Tuning a helical minibinder against a Phytophthora Pol polyprotein

The starting design is a 72-residue minibinder that lays two helices across a largely helical surface. Its target is a sequence from Phytophthora, possibly a single domain, of the retrovirus-related Pol polyprotein from transposon TNT 1-94.

Target: MLEEQFNRNTHKNRLLVTKKLHNFKMKSGTRFAVHVDQLKEIVLQMETTGDPLDETRQLVLLLGSLTDEYRMISTVLEDKPNMTLAYAIQALSGVDASDESSSAQQKAFVAKKT

Starting design: NEEIKFIKQQIKNVKRDIKRFEKFAKELKRKLRKKGNKSESLRRLIKLTKKEIKRHKKYKKKLKKILKELEQ

Here is the predicted structure of the unmutated complex.
């Protein structure tokens, strides 16, 4: 009965991976690098289940999953000719690096600047 | 039944995601119209987003079929 148990485990894994794919949304306060790692994990798992995600699909999933914090950068990227997944990740990561260095310690100071 | 609860919750999650991608497609279309329909990048993203919505809808149909079988 190993084949039946293997088939049952494969079906469960496919449902779990597909669940992750269809719930791929950036949570508020999550670092962008962590969000990209979650996408990469989903990509590997989809490939393992026989449904590989090409880079153009990954791009749509990424851009459609971002929080409003990234709207300005996303708007520029969405209109960019010949935009690639790698370029989008690099550009969006630049926002995360800047936010990480200032965000946690300066939120109170930013509120005062108005 | 726990299986029924799980499938119902996944159907709710997929419906929410479909709405999110439909909103994303509408915003891309609005941005394209602001560019006078001259952005190949926006046209490409709209097309790809519509394909993703179709995939999510197919997955929802599969979940509804499973639910129907579990409930008789």
């Amino acid at each position: 009965m190993l084949e039946e148990q293997f088939n049952r485990n494969t079906h469960k894994n496919r449902l779990l991976v597909t669940k992750k794919l269809h719930n791929f949304k950036m949570k508020s306060g999550t670092r962008f690098a962590v969000h990209v790692d979650q996408l990469k994990e989903i990509v590997l798992q989809m490939e393992t289940t026989g449904d590989p995600l090409d880079e153009t699909r990954q791009l749509v999933l990424l851009l459609g999953s971002l929080t409003d914090e990234y709207r300005m950068i996303s708007t520029v990227l969405e209109d960019k000719p010949n935009m690639t997944l790698a370029y989008a990740i690099q550009a969006l990561s630049g926002v995360d690096a800047s936010d990480e260095s200032s965000s946690a310690q300066q939120k109170a100071f930013v509120a005062k600047k108005t | 039944n726990e299986e029924i609860k799980f499938i119902k919750q996944q159907i709710k999650n997929v419906k929410r995601d479909i709405k999110r991608f439909e909103k994303f497609a509408k915003e891309l279309k609005r941005k394209l119209r602001k560019k006078g329909n001259k952005s190949e990048s926006l046209r490409r993203l709209i097309k790809l987003t519509k394909k993703e919505i179709k995939r999510h809808k197919k997955y929802k149909k599969k979940l509804k079929k499973i639910l129907k079988e579990l409930e008789q």

In the middle of the interface, binder F21, F24, L45 and L48 cover a patch that includes target V60, L61 and L63. On one side, binder Q10, D17, H56 and Y59 meet the target helix bearing T18, K19 and H22. On the other, binder K31, K35, S41 and L42 meet target E78 and D79.

All structures and binding changes here come from computer predictions, not laboratory measurements. Mutations are always in the binder, and each design is compared with the baseline, the best design so far.

1. What does E27R do? Prediction: affinity stays about the same. Binder E27 forms a salt bridge with target R71. Arginine puts a like charge beside R71 but pairs with target E78, so the gain and loss may cancel. The starting design remains the baseline.

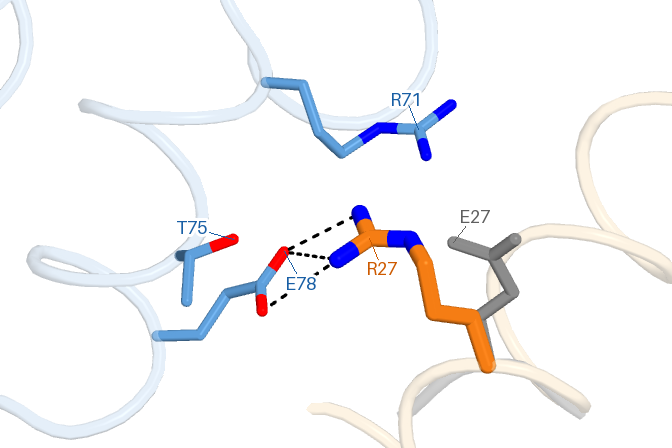
E27R near target R71, T75 and E78, with the old side chain gray, the new one orange and target residues blue. Dashes in these pictures mark polar contacts in a single prediction; a bond that most other predictions lack is treated as absent in the text.

2. How does K35P fare? Prediction: it binds far more weakly and is dropped. The model finds no reliable placement for the binder. Proline removes the lysine's salt bridge to target D79 and may also distort the first helix.

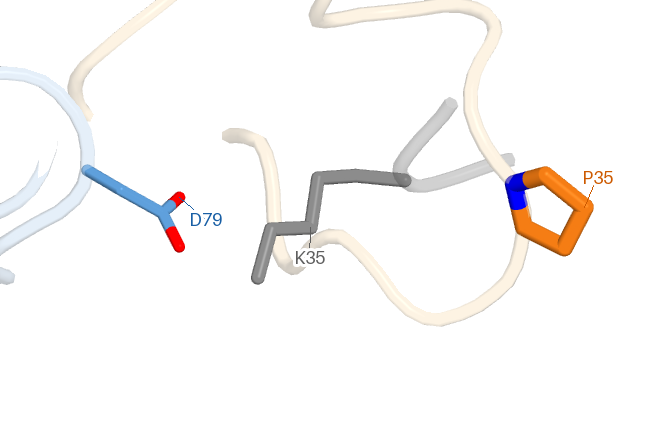
K35P overlaid on the baseline pose, beside target D79.

3. What follows from F21Y, F24W, K35E and Y59F together? Prediction: affinity falls steeply, and the set is discarded. In the baseline, binder F21 touches target L61, F24 touches L63 and G64, and Y59 touches T18 and H22. The new arrangement is too uncertain to read. Placing glutamate near target D79 could cause repulsion, but no mutation can be singled out.

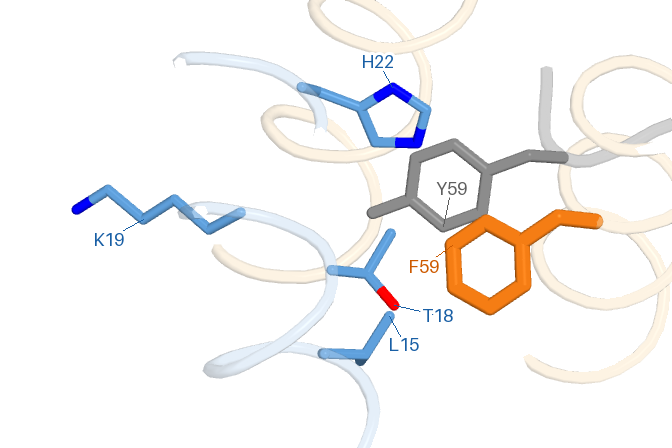
Y59F with target L15, T18, K19 and H22.

4. What about R20Q? Prediction: binding is much weaker, so arginine stays. Binder R20 hydrogen-bonds to the backbone of target F24 and G64. Glutamine, shorter and uncharged, probably cannot bridge these sites, and no dependable complex emerges.

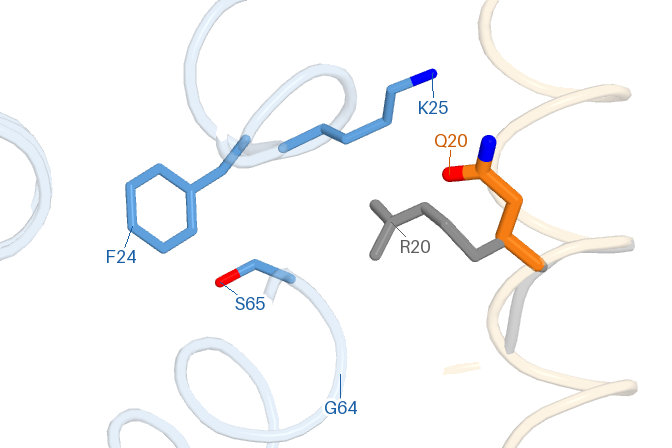
R20Q overlaid on the baseline pose, with target F24, K25, G64 and S65.

5. How does the binder respond to S41G? Prediction: it binds much more tightly and becomes the baseline. Serine, near the start of the second helix, hydrogen-bonds to the backbone of target E78 and K80. Glycine only grazes that stretch, but binder L42 gains a backbone-to-backbone hydrogen bond with target E78. Removing the side chain seems to let the main chains meet.

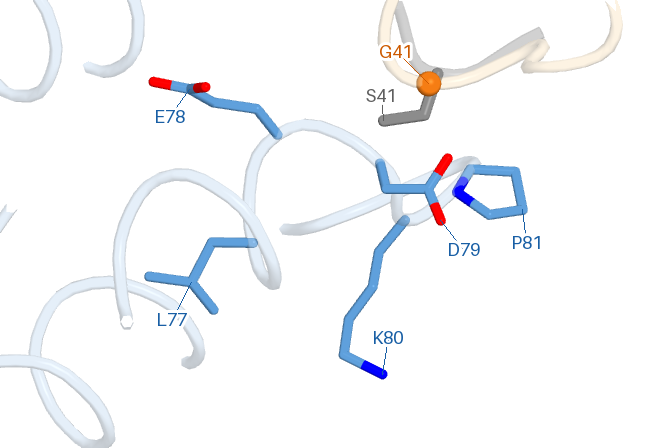
S41G beside target L77 through P81.

6. Does F6Y matter? Prediction: affinity barely moves, and phenylalanine is retained. Binder F6 rests against target K19, while tyrosine only brushes it. The added hydroxyl appears to offer nothing here.

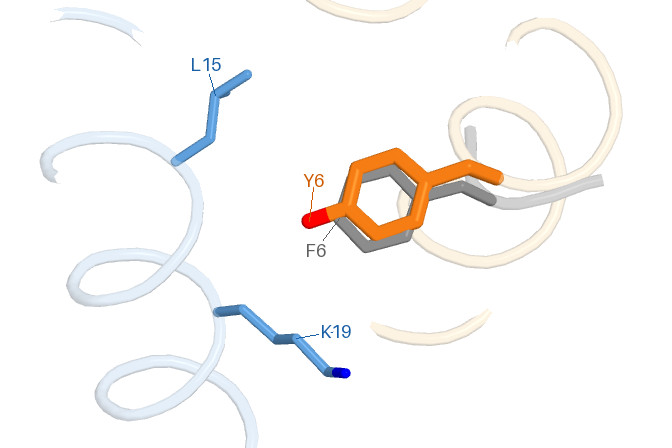
F6Y with target L15 and K19.

7. What is the effect of L42Y? Prediction: affinity rises, giving a new baseline. Tyrosine keeps leucine's backbone bond and packing with target E78, extends the packing to D79 and hydrogen-bonds to the backbone of T75. A ring with a polar tip plausibly suits this polar edge better than leucine does.

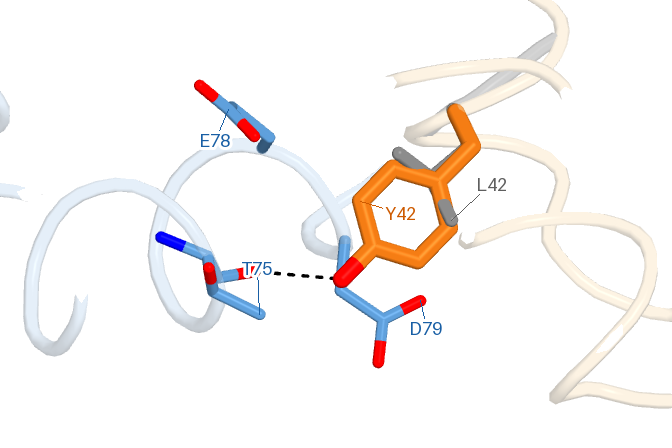
L42Y with target T75, E78 and D79.

8. What happens with E52D? Prediction: affinity falls sharply, and the mutation is rejected. Binder E52 lies against target R57, V60 and L61 and forms a salt bridge with R57. Aspartate keeps the charge but is one carbon shorter, and the binder's position becomes uncertain. Reach appears to matter.

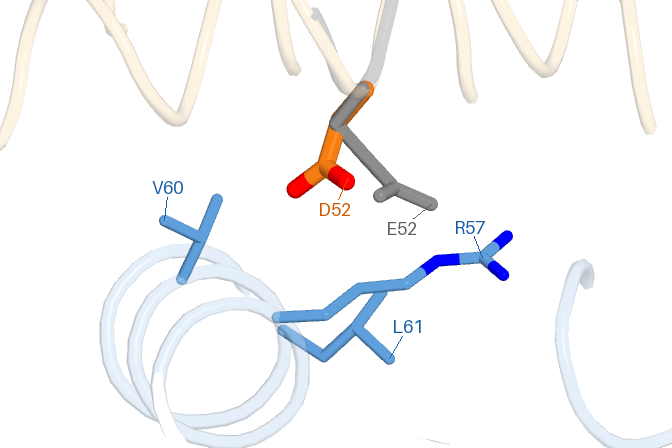
E52D overlaid on the baseline pose, with target R57, V60 and L61.

9. How does T49R compare? Prediction: it binds far more weakly and is set aside. Binder T49 just grazes target V60. With arginine, the binder sits differently and the new side chain finds no stable partner. A long, charged residue may not fit beside this hydrophobic patch.

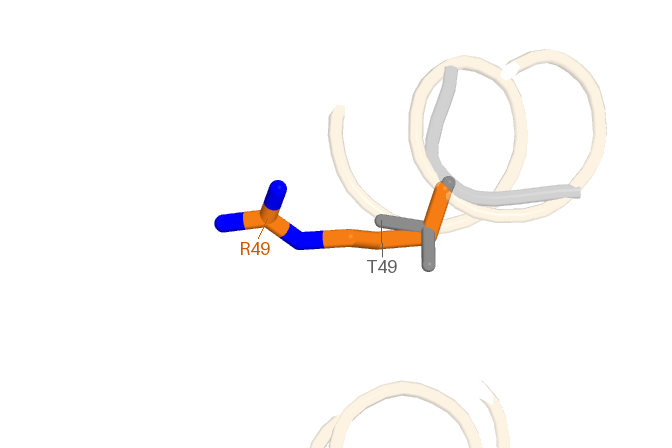
T49R, with the baseline binder overlaid on this design's pose and no target residue near enough to draw.

10. What does Q10L bring? Prediction: much weaker binding, so glutamine stays. Binder Q10 lies along target K19, and with leucine the model cannot settle on a placement. The site may prefer a polar amide, though that modest contact hardly explains so large a change.

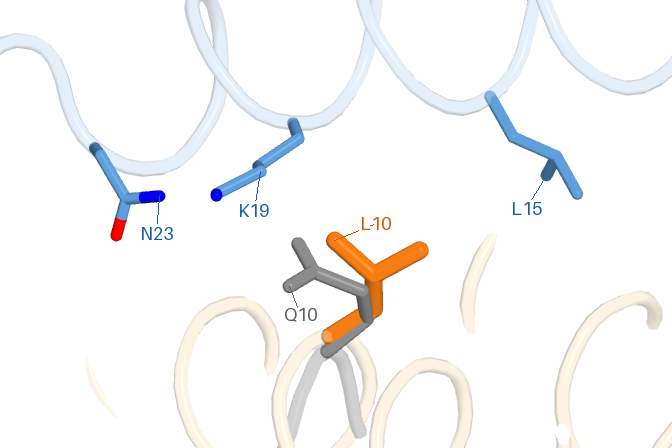
Q10L overlaid on the baseline pose, with target L15, K19 and N23.

11. What do Q10E, K12F, Y42L and H56Y do together? Prediction: affinity drops a long way, and none is kept. The binder relocates. Its E10 leaves target K19 for K80 and Y87, and its Y56 meets P81 and N82 instead of H22. Binder position 42 loses its hold, while position 12 has no lasting contact either way. New bonds evidently need not compensate for the old arrangement.

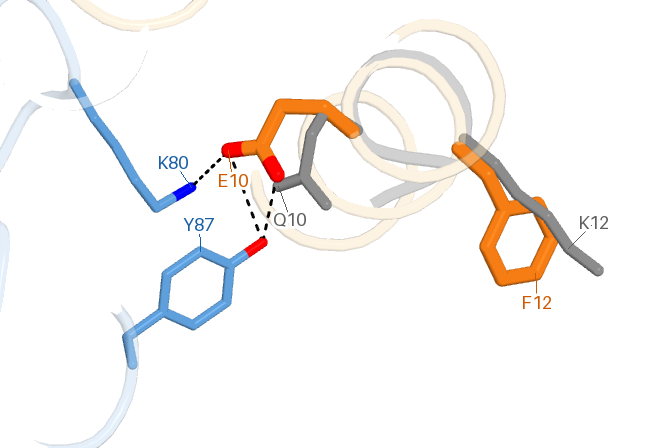
Q10E and K12F with target K80 and Y87, the baseline binder overlaid on this design's pose.

12. What comes of E52S? Prediction: the design binds more weakly and is not adopted. The salt bridge to target R57 disappears, and the binder shifts so that serine hydrogen-bonds to target D79. The penalty is smaller than with aspartate, but both results suggest a need for glutamate's length.

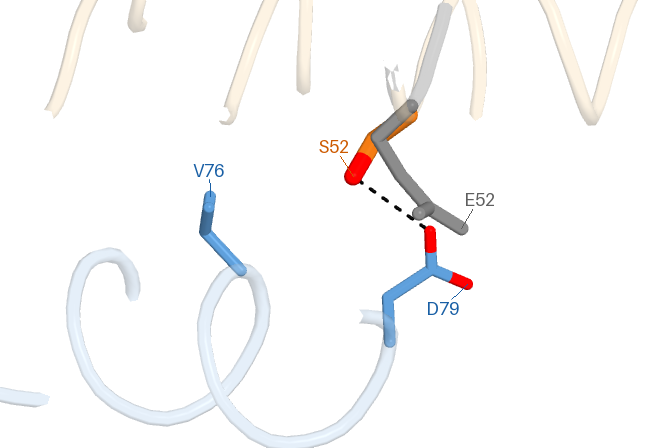
E52S with target V76 and D79, the baseline binder overlaid on this design's pose.

13. How do Q10R, D17E, E27D and E40K fare? Prediction: affinity falls heavily, leaving the baseline unchanged. Binder R10 bonds to the backbone of target L15, but binder F6 loses contact with K19, and the shortened D27 loses the salt bridge to R71. Binder position 17 still touches target H22, and position 40 still skims P81. The cause cannot be isolated.

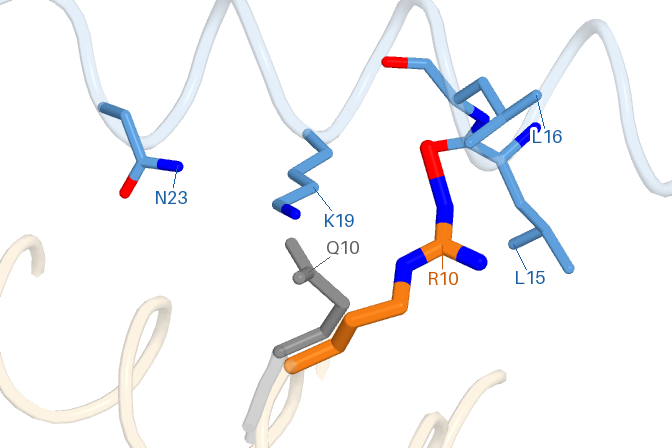
Q10R with target L15, L16, K19 and N23.

14. What about Q10S, E40K, G41A and R55Y? Prediction: the design binds much more weakly and is discarded. Binder S10 scarcely reaches target K19, K40 drifts from P81, and Y55 lies against R57. Binder A41 presses on target K80, while binder S39 loses its bond to D79. The added methyl may crowd the spot glycine opened, but it is not tested alone.

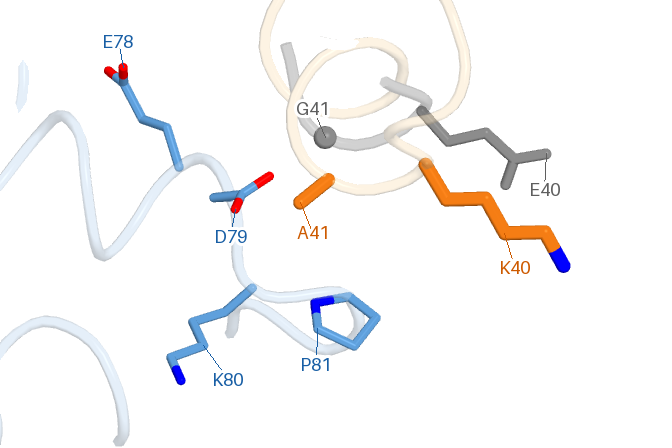
G41A and E40K with target E78, D79, K80 and P81.

15. What results from E3Q, R44L, R55K and I66V? Prediction: a large fall in affinity, so all are dropped. No trustworthy complex forms. In the baseline, binder E3 and I66 are marginal, R55 sits by target R57, and R44 bonds to the backbone of target M83. Leucine cannot make that bond, but the contacts do not identify the cause.

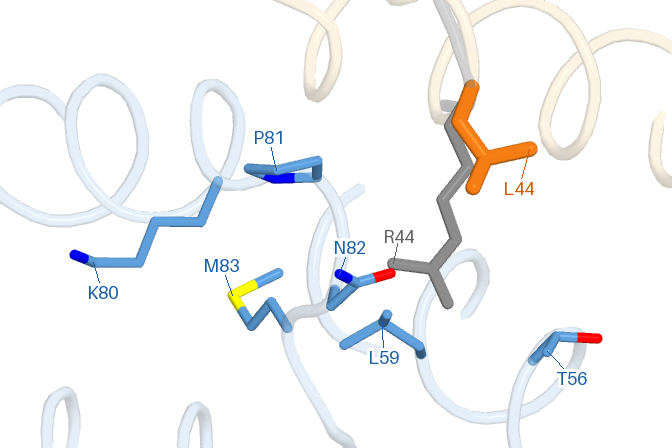
R44L overlaid on the baseline pose, with target T56, L59 and K80 through M83.

16. How do F24Y, R43K, R55Y and L63Y compare? Prediction: the design binds more tightly, and all four enter the baseline. Binder Y24 keeps its packing and adds a hydrogen bond to target E78. Binder Y55 still touches target R57, now without a like charge. Binder Y63 packs against target L15 and H22 and bonds to T18 and H22, where leucine only grazed L15. Binder Q10 gains bonds to target L15 and T18, though binder H56 loses H22. Position 43 stays out of contact. Credit belongs to the set, especially since R55Y also appears in design 14.

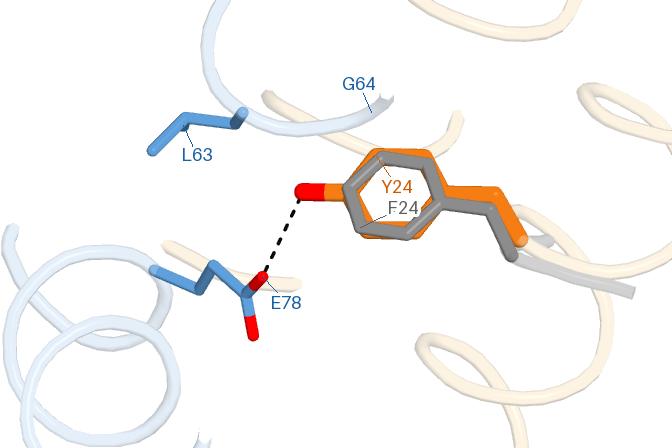
F24Y with target L63, G64 and E78.

17. Does R44Y change anything? Prediction: affinity holds roughly level, and arginine is retained. Tyrosine gives up the bond to the backbone of target M83 and only brushes T56. That bond seems dispensable here, making its loss a doubtful explanation for design 15.

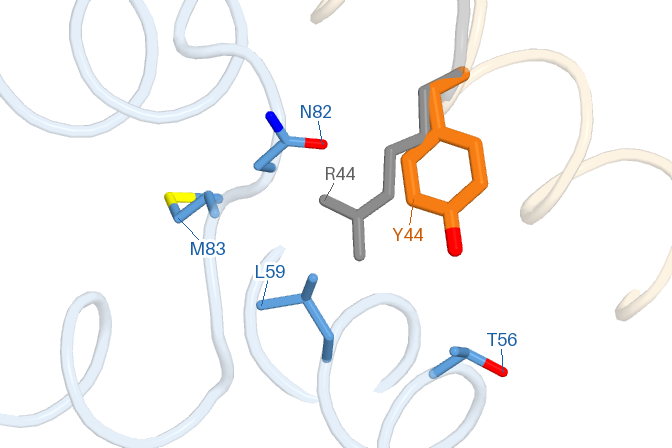
R44Y with target T56, L59, N82 and M83.

18. What does D17E do alone? Prediction: binding is essentially unchanged, so aspartate stays. Either acid rests against target H22, although binder I7 loses contact with target L15. This position appears to tolerate the extra length.

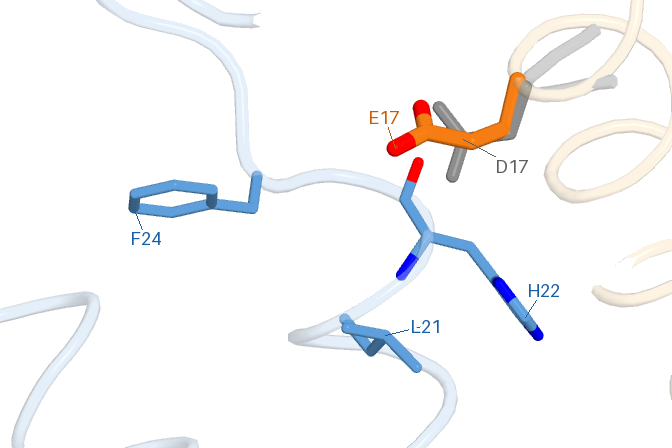
D17E with target L21, H22 and F24.

The best overall is design 16, carrying F24Y, S41G, L42Y, R43K, R55Y and L63Y. It is predicted to bind far more tightly than the start, with a confidently modelled interface.

Final design: NEEIKFIKQQIKNVKRDIKRFEKYAKELKRKLRKKGNKSEGYKRLIKLTKKEIKYHKKYKKKYKKILKELEQ

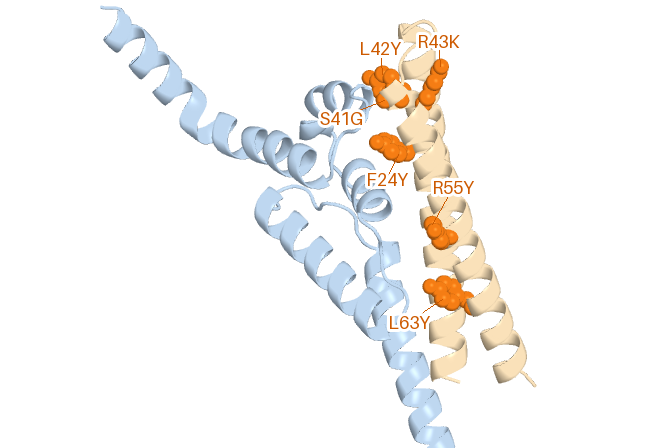
The final complex, with the target pale blue, the binder pale orange and side chains that differ from the start as orange spheres.

What does this target want? The predictions favor a hydrophobic center, with binder F21, L45 and L48 over target T56, V60, L61 and L63, ringed by polar contacts of the right reach. These include arginine at binder position 20 for the target backbone, glutamate at 52 for target R57, glutamine at 10 near target T18 and K19, and lysine at 35 for target D79. Beside target E78, they favor glycine at 41 and tyrosine at 42. Tyrosines at 24, 55 and 63 are favored as part of a set, while positions 6, 17, 27 and 44 tolerate the single substitutions tried. The predictions argue against shortening binder residues 20 or 52, and against leucine at 10, proline at 35 or arginine at 49.